The binder covers a surface of a Campylobacter DUF1566 domain-containing protein made mostly of loops, with part of a helix and a strand glutamate. Small alanines lie there among tyrosines and charged side chains.

Target sequence: MKKFIFLAAFCALLNAAEITPQCQRDDAKEVVVCSDKKLGNLMWQDGAKIAEATFEQAKDYCENLNFAGYAGWRLPSKAEILSIADKSRYEPAIKREFKYIAGVGASYWSGDKFEGDKNRAWIVVFKRGGDNWSELDKQNFVRCARDHQ

Starting antibody Fv: VH: DVQLQESGPSLVKPSQTLSLTCSVTGDSITSGLWSWIRKFPGNRLEYMGFVDSIGKAYYNPSLKSRISITRDTSKNQYYLDLNSVTTEDTATYYCANDIDDYWGQGTLVTVSA VL: DIVLTQSPATLSVTPGNSVSLSCRASQSIFFFLHWYQQKSHESPRLLIKYTNGLVSGIPSRFSGSGSGTDFTLSINSVETEDFGMYFCQQTKGDVDTFGGGTKLEIK

Predicted structure:
Amino acid sequence: MKKFIFLAAFCALLNAAEITPQCQRDDAKEVVVCSDKKLGNLMWQDGAKIAEATFEQAKDYCENLNFAGYAGWRLPSKAEILSIADKSRYEPAIKREFKYIAGVGASYWSGDKFEGDKNRAWIVVFKRGGDNWSELDKQNFVRCARDHQ
Amino acid sequence: DVQLQESGPSLVKPSQTLSLTCSVTGDSITSGLWSWIRKFPGNRLEYMGFVDSIGKAYYNPSLKSRISITRDTSKNQYYLDLNSVTTEDTATYYCANDIDDYWGQGTLVTVSA
Amino acid sequence: DIVLTQSPATLSVTPGNSVSLSCRASQSIFFFLHWYQQKSHESPRLLIKYTNGLVSGIPSRFSGSGSGTDFTLSINSVETEDFGMYFCQQTKGDVDTFGGGTKLEIK
Repeated sequence: MKKFIFLAAFCALLNAAEITPQCQRDDAKEVVVCSDKKLGNLMWQDGAKIAEATFEQAKDYCENLNFAGYAGWRLPSKAEILSIADKSRYEPAIKREFKYIAGVGASYWSGDKFEGDKNRAWIVVFKRGGDNWSELDKQNFVRCARDHQ
Repeated sequence: DVQLQESGPSLVKPSQTLSLTCSVTGDSITSGLWSWIRKFPGNRLEYMGFVDSIGKAYYNPSLKSRISITRDTSKNQYYLDLNSVTTEDTATYYCANDIDDYWGQGTLVTVSA
Repeated sequence: DIVLTQSPATLSVTPGNSVSLSCRASQSIFFFLHWYQQKSHESPRLLIKYTNGLVSGIPSRFSGSGSGTDFTLSINSVETEDFGMYFCQQTKGDVDTFGGGTKLEIK
């Protein structure tokens, strides 16, 4: 007659890490680094002079930018630039670590083209932190981002 | 409508400080870049510097030892101080938010004994 | 410092003809080049921003082109109201600079 040995496996309670998107500004370099669980770590331009450009100019500007001693800049994706919006704020609805914005109603390019029309790309407006679209030949403001270790 | 208006002396003696005020209406100086630009006799323009939306000032290196740009957000005014002036500082002085195309009318300042 | 060299210094033109004004930068300024008009006893007036962006209210006979170090303002069919000084400005550097200007005058 074989005895059954029941092993009771106790799962240790896993502490869920509190996930709080965090940004920190480096005032000397005029950049903001934000950590996001889904998007990773991104470095953002935050200088006094804010470029205004057509879509292709903005794309080329970011890709050729040397800023704060860094290269490897690009236009952010729609999801990435929306991640620096703060809908609990108004005029501007941007995270408080950012010191410069072109104006509360100003539109900022994302690098994502609008799926329904090849002549359009997504923008973000920081009056309320919402998205919209713009024609590629219109000038909108540019906030370059880069992947950050 | 955004309006900029320069005010201050039209005559300043050599070695003194040239002090000008720009009064801004129709927009807040806590948004945008607020500049001082001068035009010399002979139509040469010189960008002197600006104060940004958070109150940080940036100066033309040729003037850095002599120039100060400051602001008072409660009055919505910003200021130019240019120390130790000479006759070569005789110019028309503009306050401007130049990329948004807002300019004062300009004020002629003559530096002479 | 970024030096902007405008040429020619003076350009004489008969109304109805077209002209081109040159601005050359001492180093690349990408597209951060702007064009202003200034008539006698007036403040400057922005015509073109960021190389080729026509400012609202400016007549379509004005256009800008170029990139990097070489930039052009074109005026098709010059009108009598167009005579005056033209300046280029760069905003790429930490502090902006202006070109020396081109005077557009009646021939």

Numbering is sequential along each chain, and binder residues are marked heavy or light. At the start, the heavy chain meets target Glu30, Ala48, Lys99 and Tyr100, the light chain reaches from target Ala51 to the helix at Gln57, Tyr61 and Asn64, and both touch target Lys49. All structures and binding outcomes here are computed, not measured. Each variant is built on and compared with the parent, the best design so far.

## Variant 1

Heavy Leu33Asn+Asp52Phe+Lys56Tyr comes with light Phe32Leu. Heavy Leu33 and Asp52 rest on target Ala48, the aspartate also hydrogen-bonding to target Tyr100. Heavy Lys56 grazes target Glu30, and light Phe32 covers target Ala51 and Tyr61.

The predicted effect on affinity is strongly detrimental. No reliable pose emerges, leaving the cause open, and the parent stays.

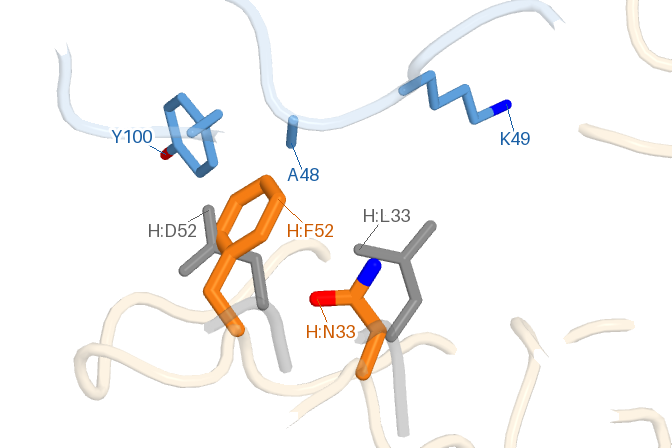
Heavy Asp52Phe+Leu33Asn overlaid on the parent's pose, with old side chains gray, new ones orange, and target Ala48, Lys49 and Tyr100 blue. The close-ups each come from a single predicted structure, whose polar contacts are dashed; the description keeps to bonds found in a majority of the models.

## Variant 2

Heavy Leu33Tyr, at target Ala48, joins light Phe31Tyr+Tyr50Glu+Asp96Phe. Light Phe31 lies against target Ala53, Gln57 and Tyr61, light Tyr50 leans on target Glu52, and light Asp96 forms a salt bridge with target Lys49.

Binding probably deteriorates sharply in this prediction, and the complex cannot be placed with confidence. Removing a salt bridge and setting a carboxylate beside target Glu52 are both plausible costs.

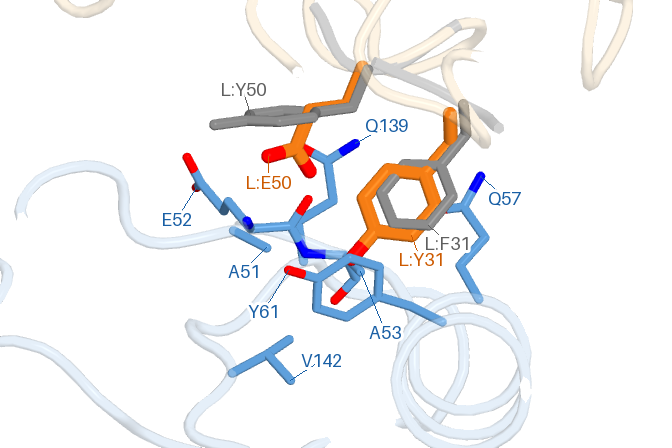
Light Phe31Tyr+Tyr50Glu overlaid on the parent's pose, near target Glu52, Gln57 and Tyr61.

## Variant 3

Light Tyr50Phe removes the hydroxyl from a ring resting on target Glu52.

In the model, this looks like an improvement. The ring now covers target Ala51 too, and the residue gains a backbone hydrogen bond to target Gln139. The shorter side chain may settle more easily in this background. This becomes the parent.

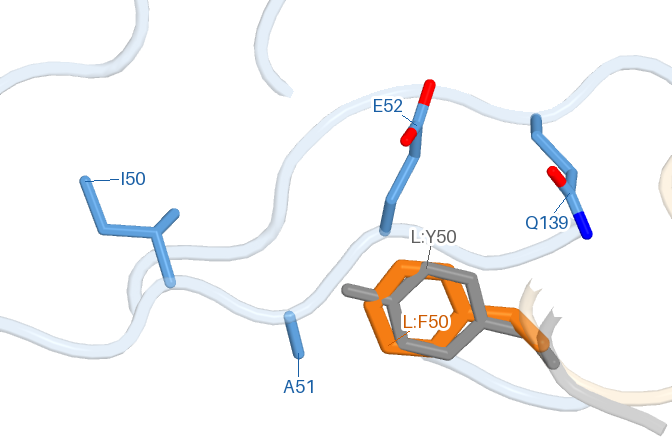
Light Tyr50Phe beside target Ala51, Glu52 and Gln139.

## Variant 4

Heavy Phe50Ile+Asp52Val replaces contacts with target Lys49, Ala48 and Tyr100. Light Phe31Leu+Gly53Ala changes the ring on target Ala53, Gln57 and Tyr61, and a glycine skimming target Gln139.

Computed binding is much weaker, with no dependable pose. Lost aromatic packing or the lost aspartate hydrogen bond could contribute, but neither is isolated.

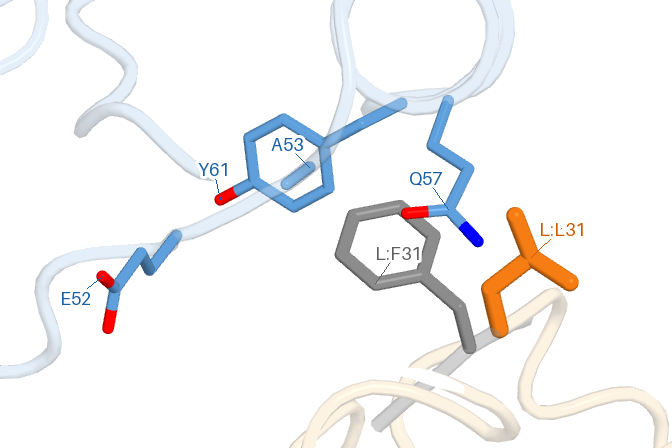
Light Phe31Leu beside target Ala53, Gln57 and Tyr61.

## Variant 5

The substitutions are light Phe32Leu+Thr91Val+Asp94Asn. Light Phe32 contacts target Ala51 and Tyr61. Light Thr91 has a backbone hydrogen bond to target Lys49, which light Asp94 only brushes.

The expected effect on affinity is beneficial. Light Leu32 keeps target Tyr61, while light Val91 and Asn94 make only marginal contact. Elsewhere, heavy Leu33 gains target Lys49, heavy Phe50 gains target Ala48, and heavy Tyr58 hydrogen-bonds to target Tyr100. The Fv may be seating its heavy chain better, though no single substitution earns the credit. All three carry forward.

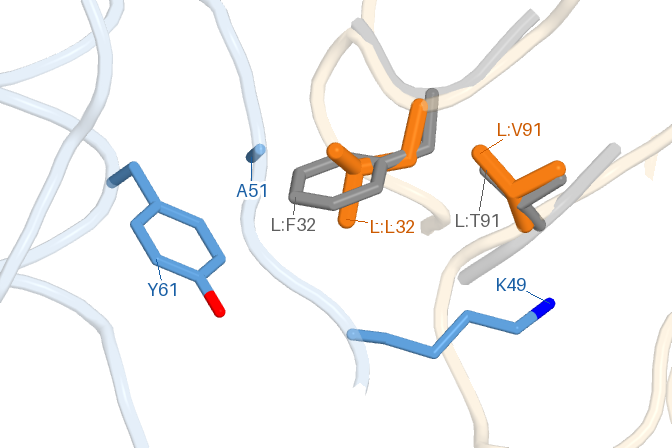
Light Phe32Leu+Thr91Val with target Lys49, Ala51 and Tyr61.

## Variant 6

Heavy Ile99Trp enlarges a CDR-H3 residue that has no stable target contact.

Modelled binding probably persists unchanged. The indole reaches target Ala102, but touching so small a side chain apparently adds little. The parent keeps isoleucine.

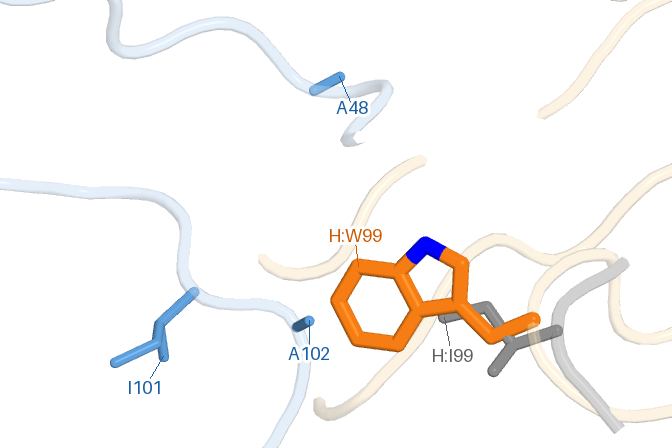
Heavy Ile99Trp near target Ala48, Ile101 and Ala102.

## Variant 7

Heavy Leu33Val, on target Lys49, accompanies light Phe30Tyr+Phe50Tyr. Light Phe30 sits against target Tyr61 and Asn64. Light Phe50 covers target Ala51 and Glu52, with a backbone hydrogen bond to target Gln139.

The prediction looks like a step backward. Light Tyr30 hydrogen-bonds to the backbone of target Asn64 but leaves Tyr61, and light Tyr50 loses the bond to target Gln139. Heavy Val33 retains target Lys49, to which heavy Tyr47 adds a hydrogen bond. The new hydroxyls may shift the light loops unfavorably, though the valine is not excluded.

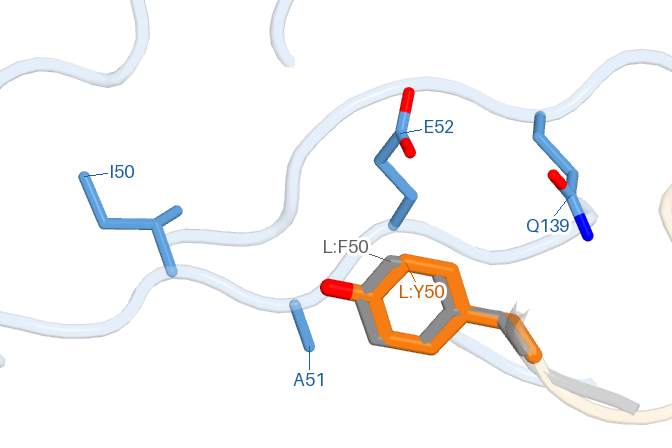
Light Phe50Tyr against target Ala51, Glu52 and Gln139.

## Variant 8

Light Phe31Val shrinks a side chain spanning target Ala51, Ala53, Gln57 and Tyr61.

The computation gives weaker binding. Valine retains only target Gln57 and is probably too short to bridge the loop alanines and the helix as the ring does.

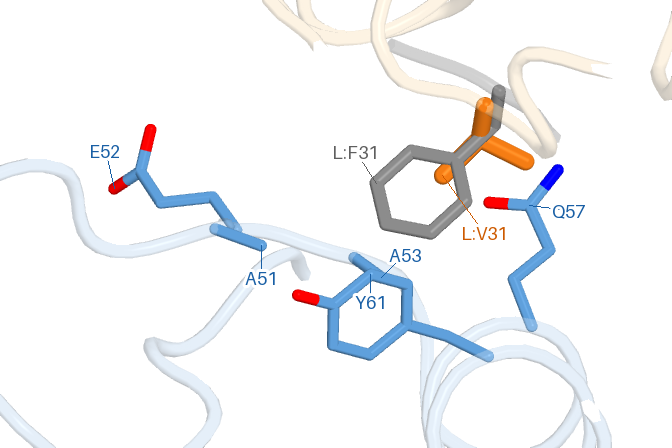
Light Phe31Val among target Ala51, Ala53, Gln57 and Tyr61.

## Variant 9

Light Asn52Ser+Val91Thr+Asn94Thr alters glancing contacts: the first with target Gln57 and Gln139, the others mainly with target Lys49.

No effect on affinity is expected. Light Thr91 regains its backbone hydrogen bond to target Lys49, while heavy Leu33 loses that lysine and heavy Phe50 loses target Ala48. These shifts may cancel, and the parent stays.

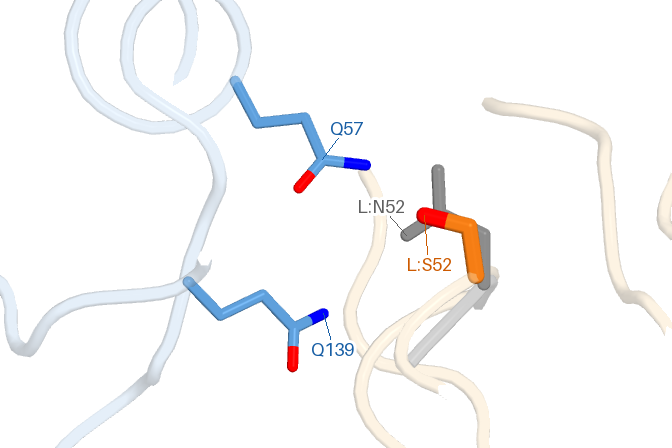
Light Asn52Ser near target Gln57 and Gln139.

## Variant 10

Heavy Ser53Gln lengthens a CDR-H2 residue that scarcely reaches target Lys99 and Tyr100.

Predicted binding probably holds steady. Glutamine lies against target Tyr100 and hydrogen-bonds to the backbone of target Ile101, perhaps only repaying the cost of ordering a flexible side chain. It is not adopted here.

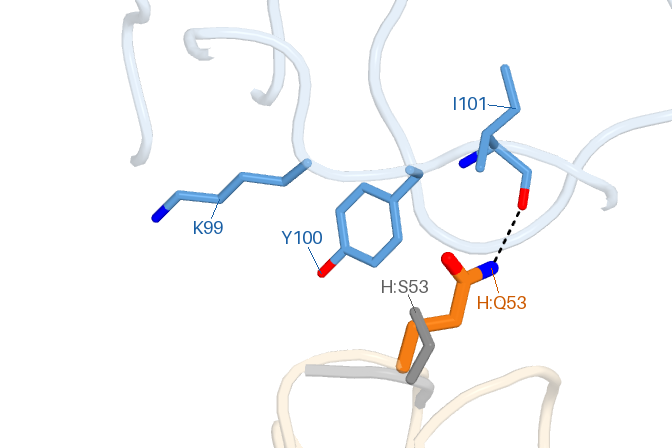
Heavy Ser53Gln with target Lys99, Tyr100 and Ile101.

## Variant 11

Light Phe30Leu+Phe50Tyr+Gly93Leu changes the ring on target Tyr61 and Asn64, the ring on target Ala51 and Glu52, and a glycine grazing target Lys49.

As modelled, this looks like a setback. Both leucines keep the old contacts, but light Tyr50 loses the backbone bond to target Gln139. Heavy Tyr58 also loses its bond to target Tyr100, and light Phe31 leaves target Ala51, suggesting a looser fit overall.

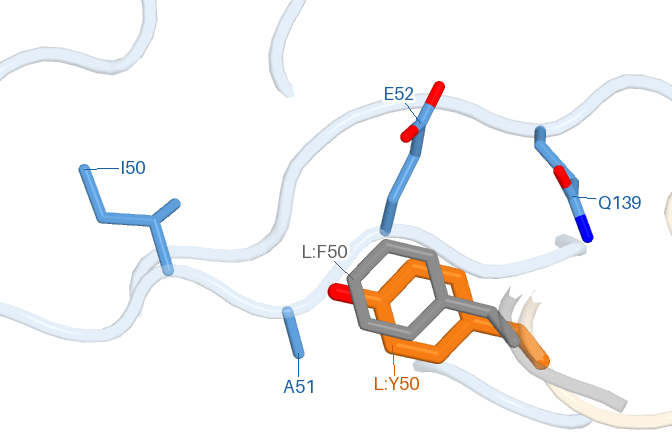
Light Phe50Tyr near target Ile50, Ala51, Glu52 and Gln139.

## Variant 12

Heavy Asp101Gly joins light Phe50Tyr+Asn94Asp+Val95Ile. Only light Phe50 is firmly engaged, at target Ala51, Glu52 and Gln139, while light Asn94 brushes target Glu30 and Lys49.

Computed binding is essentially unaltered. Light Tyr50 now keeps the bond to target Gln139, so the hydroxyl's effect seems to depend on context. Light Val91 gains a backbone bond to target Lys49, possibly offsetting heavy-chain losses at target Ala48 and Tyr100. The parent stays.

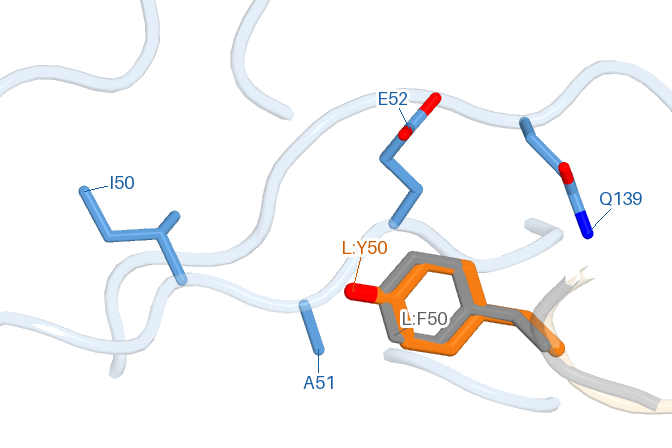
Light Phe50Tyr with target Ala51, Glu52 and Gln139.

## Variant 13

Heavy Ile54Pro replaces a side chain lying on target Lys99 and Tyr100.

The predicted effect on affinity is negligible. Proline keeps both contacts, so a compact nonpolar surface may suffice. Heavy Asp98 gains a salt bridge to target Lys49 as heavy Asp52 leaves target Ala48. Isoleucine is retained.

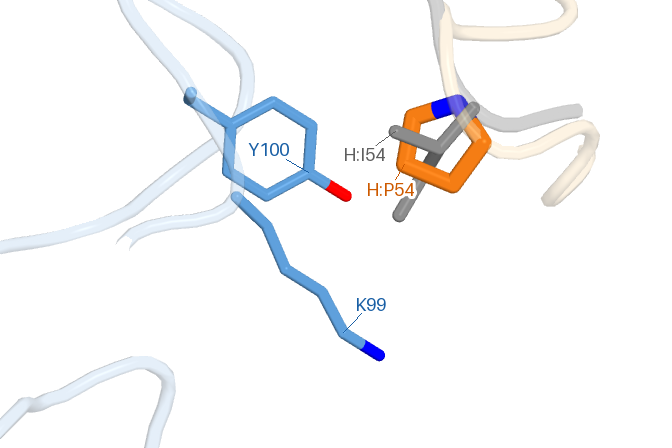
Heavy Ile54Pro against target Lys99 and Tyr100.

## Variant 14

Light Phe30Arg puts a charge where a ring meets target Tyr61 and Asn64.

Binding is predicted to deteriorate greatly. Arginine hydrogen-bonds to the backbone of target Asn64 but leaves Tyr61. Light Phe31 loses target Ala51, heavy Tyr58 loses its bond to target Tyr100, and heavy Asp52 approaches the like-charged target Glu30. The long cation may displace the whole Fv, outweighing a new salt bridge from heavy Asp98 to target Lys49.

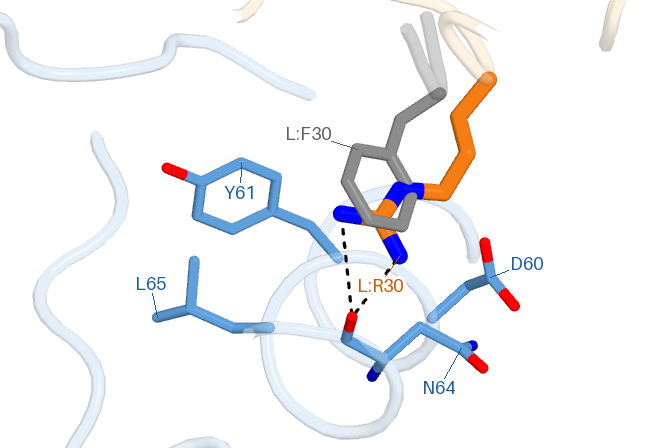
Light Phe30Arg beside target Asp60, Tyr61 and Asn64.

## Variant 15

Heavy Leu33Asn+Ser53Gln comes with light Phe50Ser+Asn94Thr. Heavy Leu33 rests on target Lys49, and light Phe50 engages target Ala51, Glu52 and Gln139. The other two touch only faintly.

This looks like a predicted improvement. Heavy Asn33, heavy Gln53 and light Ser50 hydrogen-bond to the target backbone at Ala48, Ile101 and Glu52, respectively. Light Ser50 and Val91 add backbone bonds to target Gln57 and Lys49, and heavy Ile99 reaches target Ala102. Heavy Tyr58 loses its hydrogen bonds, and light Phe30 leaves target Tyr61.

Pairing with exposed loop backbone plausibly outweighs these losses. The credit belongs to the set, especially as heavy Ser53Gln alone is neutral. All four carry forward.

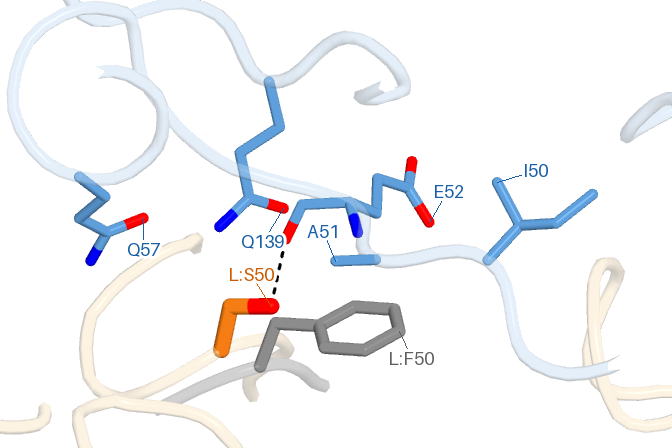
Light Phe50Ser among target Ala51, Glu52, Gln57 and Gln139.

## Variant 16

Heavy Asp52Asn+Tyr58Asn joins light Lys49Arg+Thr51Glu. Both heavy residues contact target Ala48, and the aspartate hydrogen-bonds to target Tyr100. Light Lys49 pairs with target Glu52, while light Thr51 grazes target Gln57.

Computed binding is far weaker. Light Arg49 preserves the salt bridge and light Glu51 stays peripheral, but both new asparagines lose target Ala48, and the bond to target Tyr100 disappears. The heavy-chain changes seem the likelier cause.

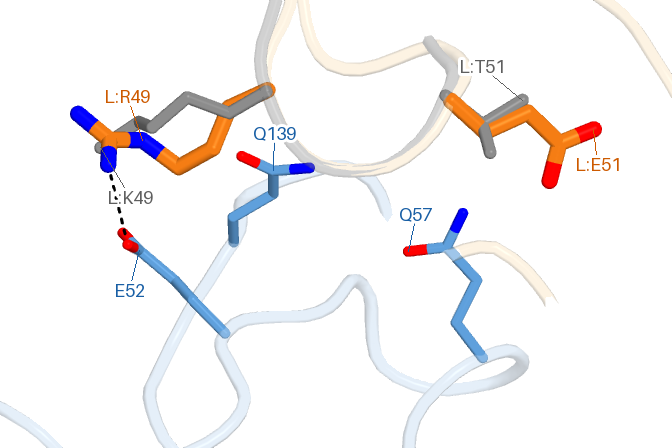
Light Lys49Arg+Thr51Glu near target Glu52, Gln57 and Gln139.

## Variant 17

Light Thr94Tyr enlarges a residue just within reach of target Lys49.

No change in affinity is expected. Tyrosine lies along that lysine and hydrogen-bonds to target Glu30, but light Val91 loses its backbone bond to the lysine, perhaps an even trade. The parent stays.

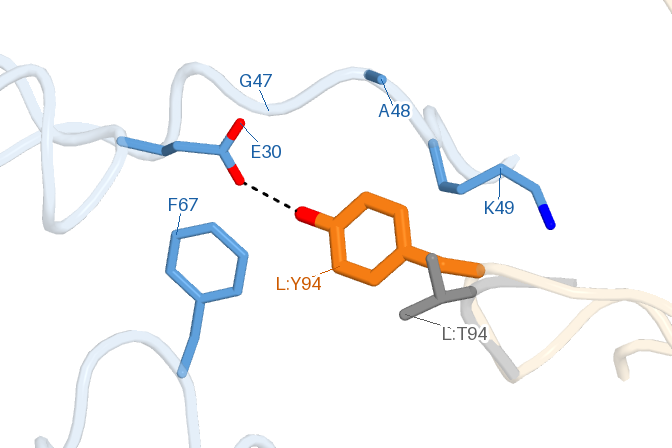
Light Thr94Tyr with target Glu30, Ala48 and Lys49.

## What the predictions favor

The best design is variant 15, with a confidently modelled interface and far better predicted binding than the start. It carries heavy Leu33Asn+Ser53Gln and light Phe32Leu+Tyr50Ser+Thr91Val+Asp94Thr.

Final sequence: VH: DVQLQESGPSLVKPSQTLSLTCSVTGDSITSGNWSWIRKFPGNRLEYMGFVDQIGKAYYNPSLKSRISITRDTSKNQYYLDLNSVTTEDTATYYCANDIDDYWGQGTLVTVSA VL: DIVLTQSPATLSVTPGNSVSLSCRASQSIFFLLHWYQQKSHESPRLLIKSTNGLVSGIPSRFSGSGSGTDFTLSINSVETEDFGMYFCQQVKGTVDTFGGGTKLEIK

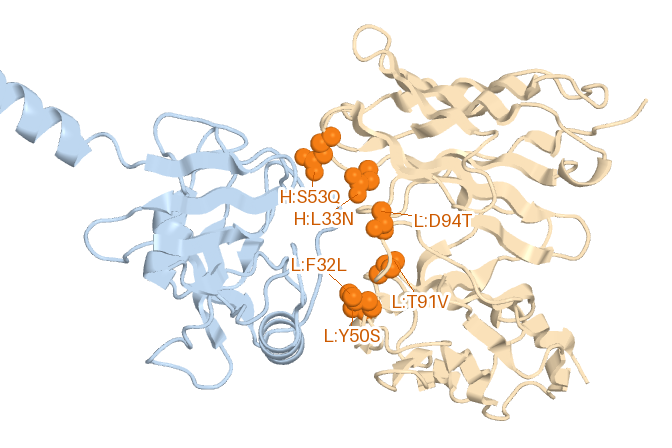
The final complex, with the target pale blue, the binder pale orange, and side chains differing from the start as orange spheres.

At the target helix, the predictions favor nonpolar CDR-L1 side chains: a broad ring at light 31, phenylalanine at light 30, and leucine sufficing at light 32. Along the target loops, they favor neutral polar groups that reach backbone, supplied together by heavy Asn33, heavy Gln53 and light Ser50. Charges stay paired, light Asp96 with target Lys49 and light Lys49 with target Glu52, while heavy Phe50, Asp52, Ile54 and Tyr58 cover the surface around target Ala48 and Tyr100.

The predictions most clearly disfavor arginine at light 30 and valine at light 31. Every variant replacing heavy Asp52 also fares much worse, though always alongside other substitutions. Simply adding contact with a larger ring at heavy 99 or light 94 brings no predicted gain.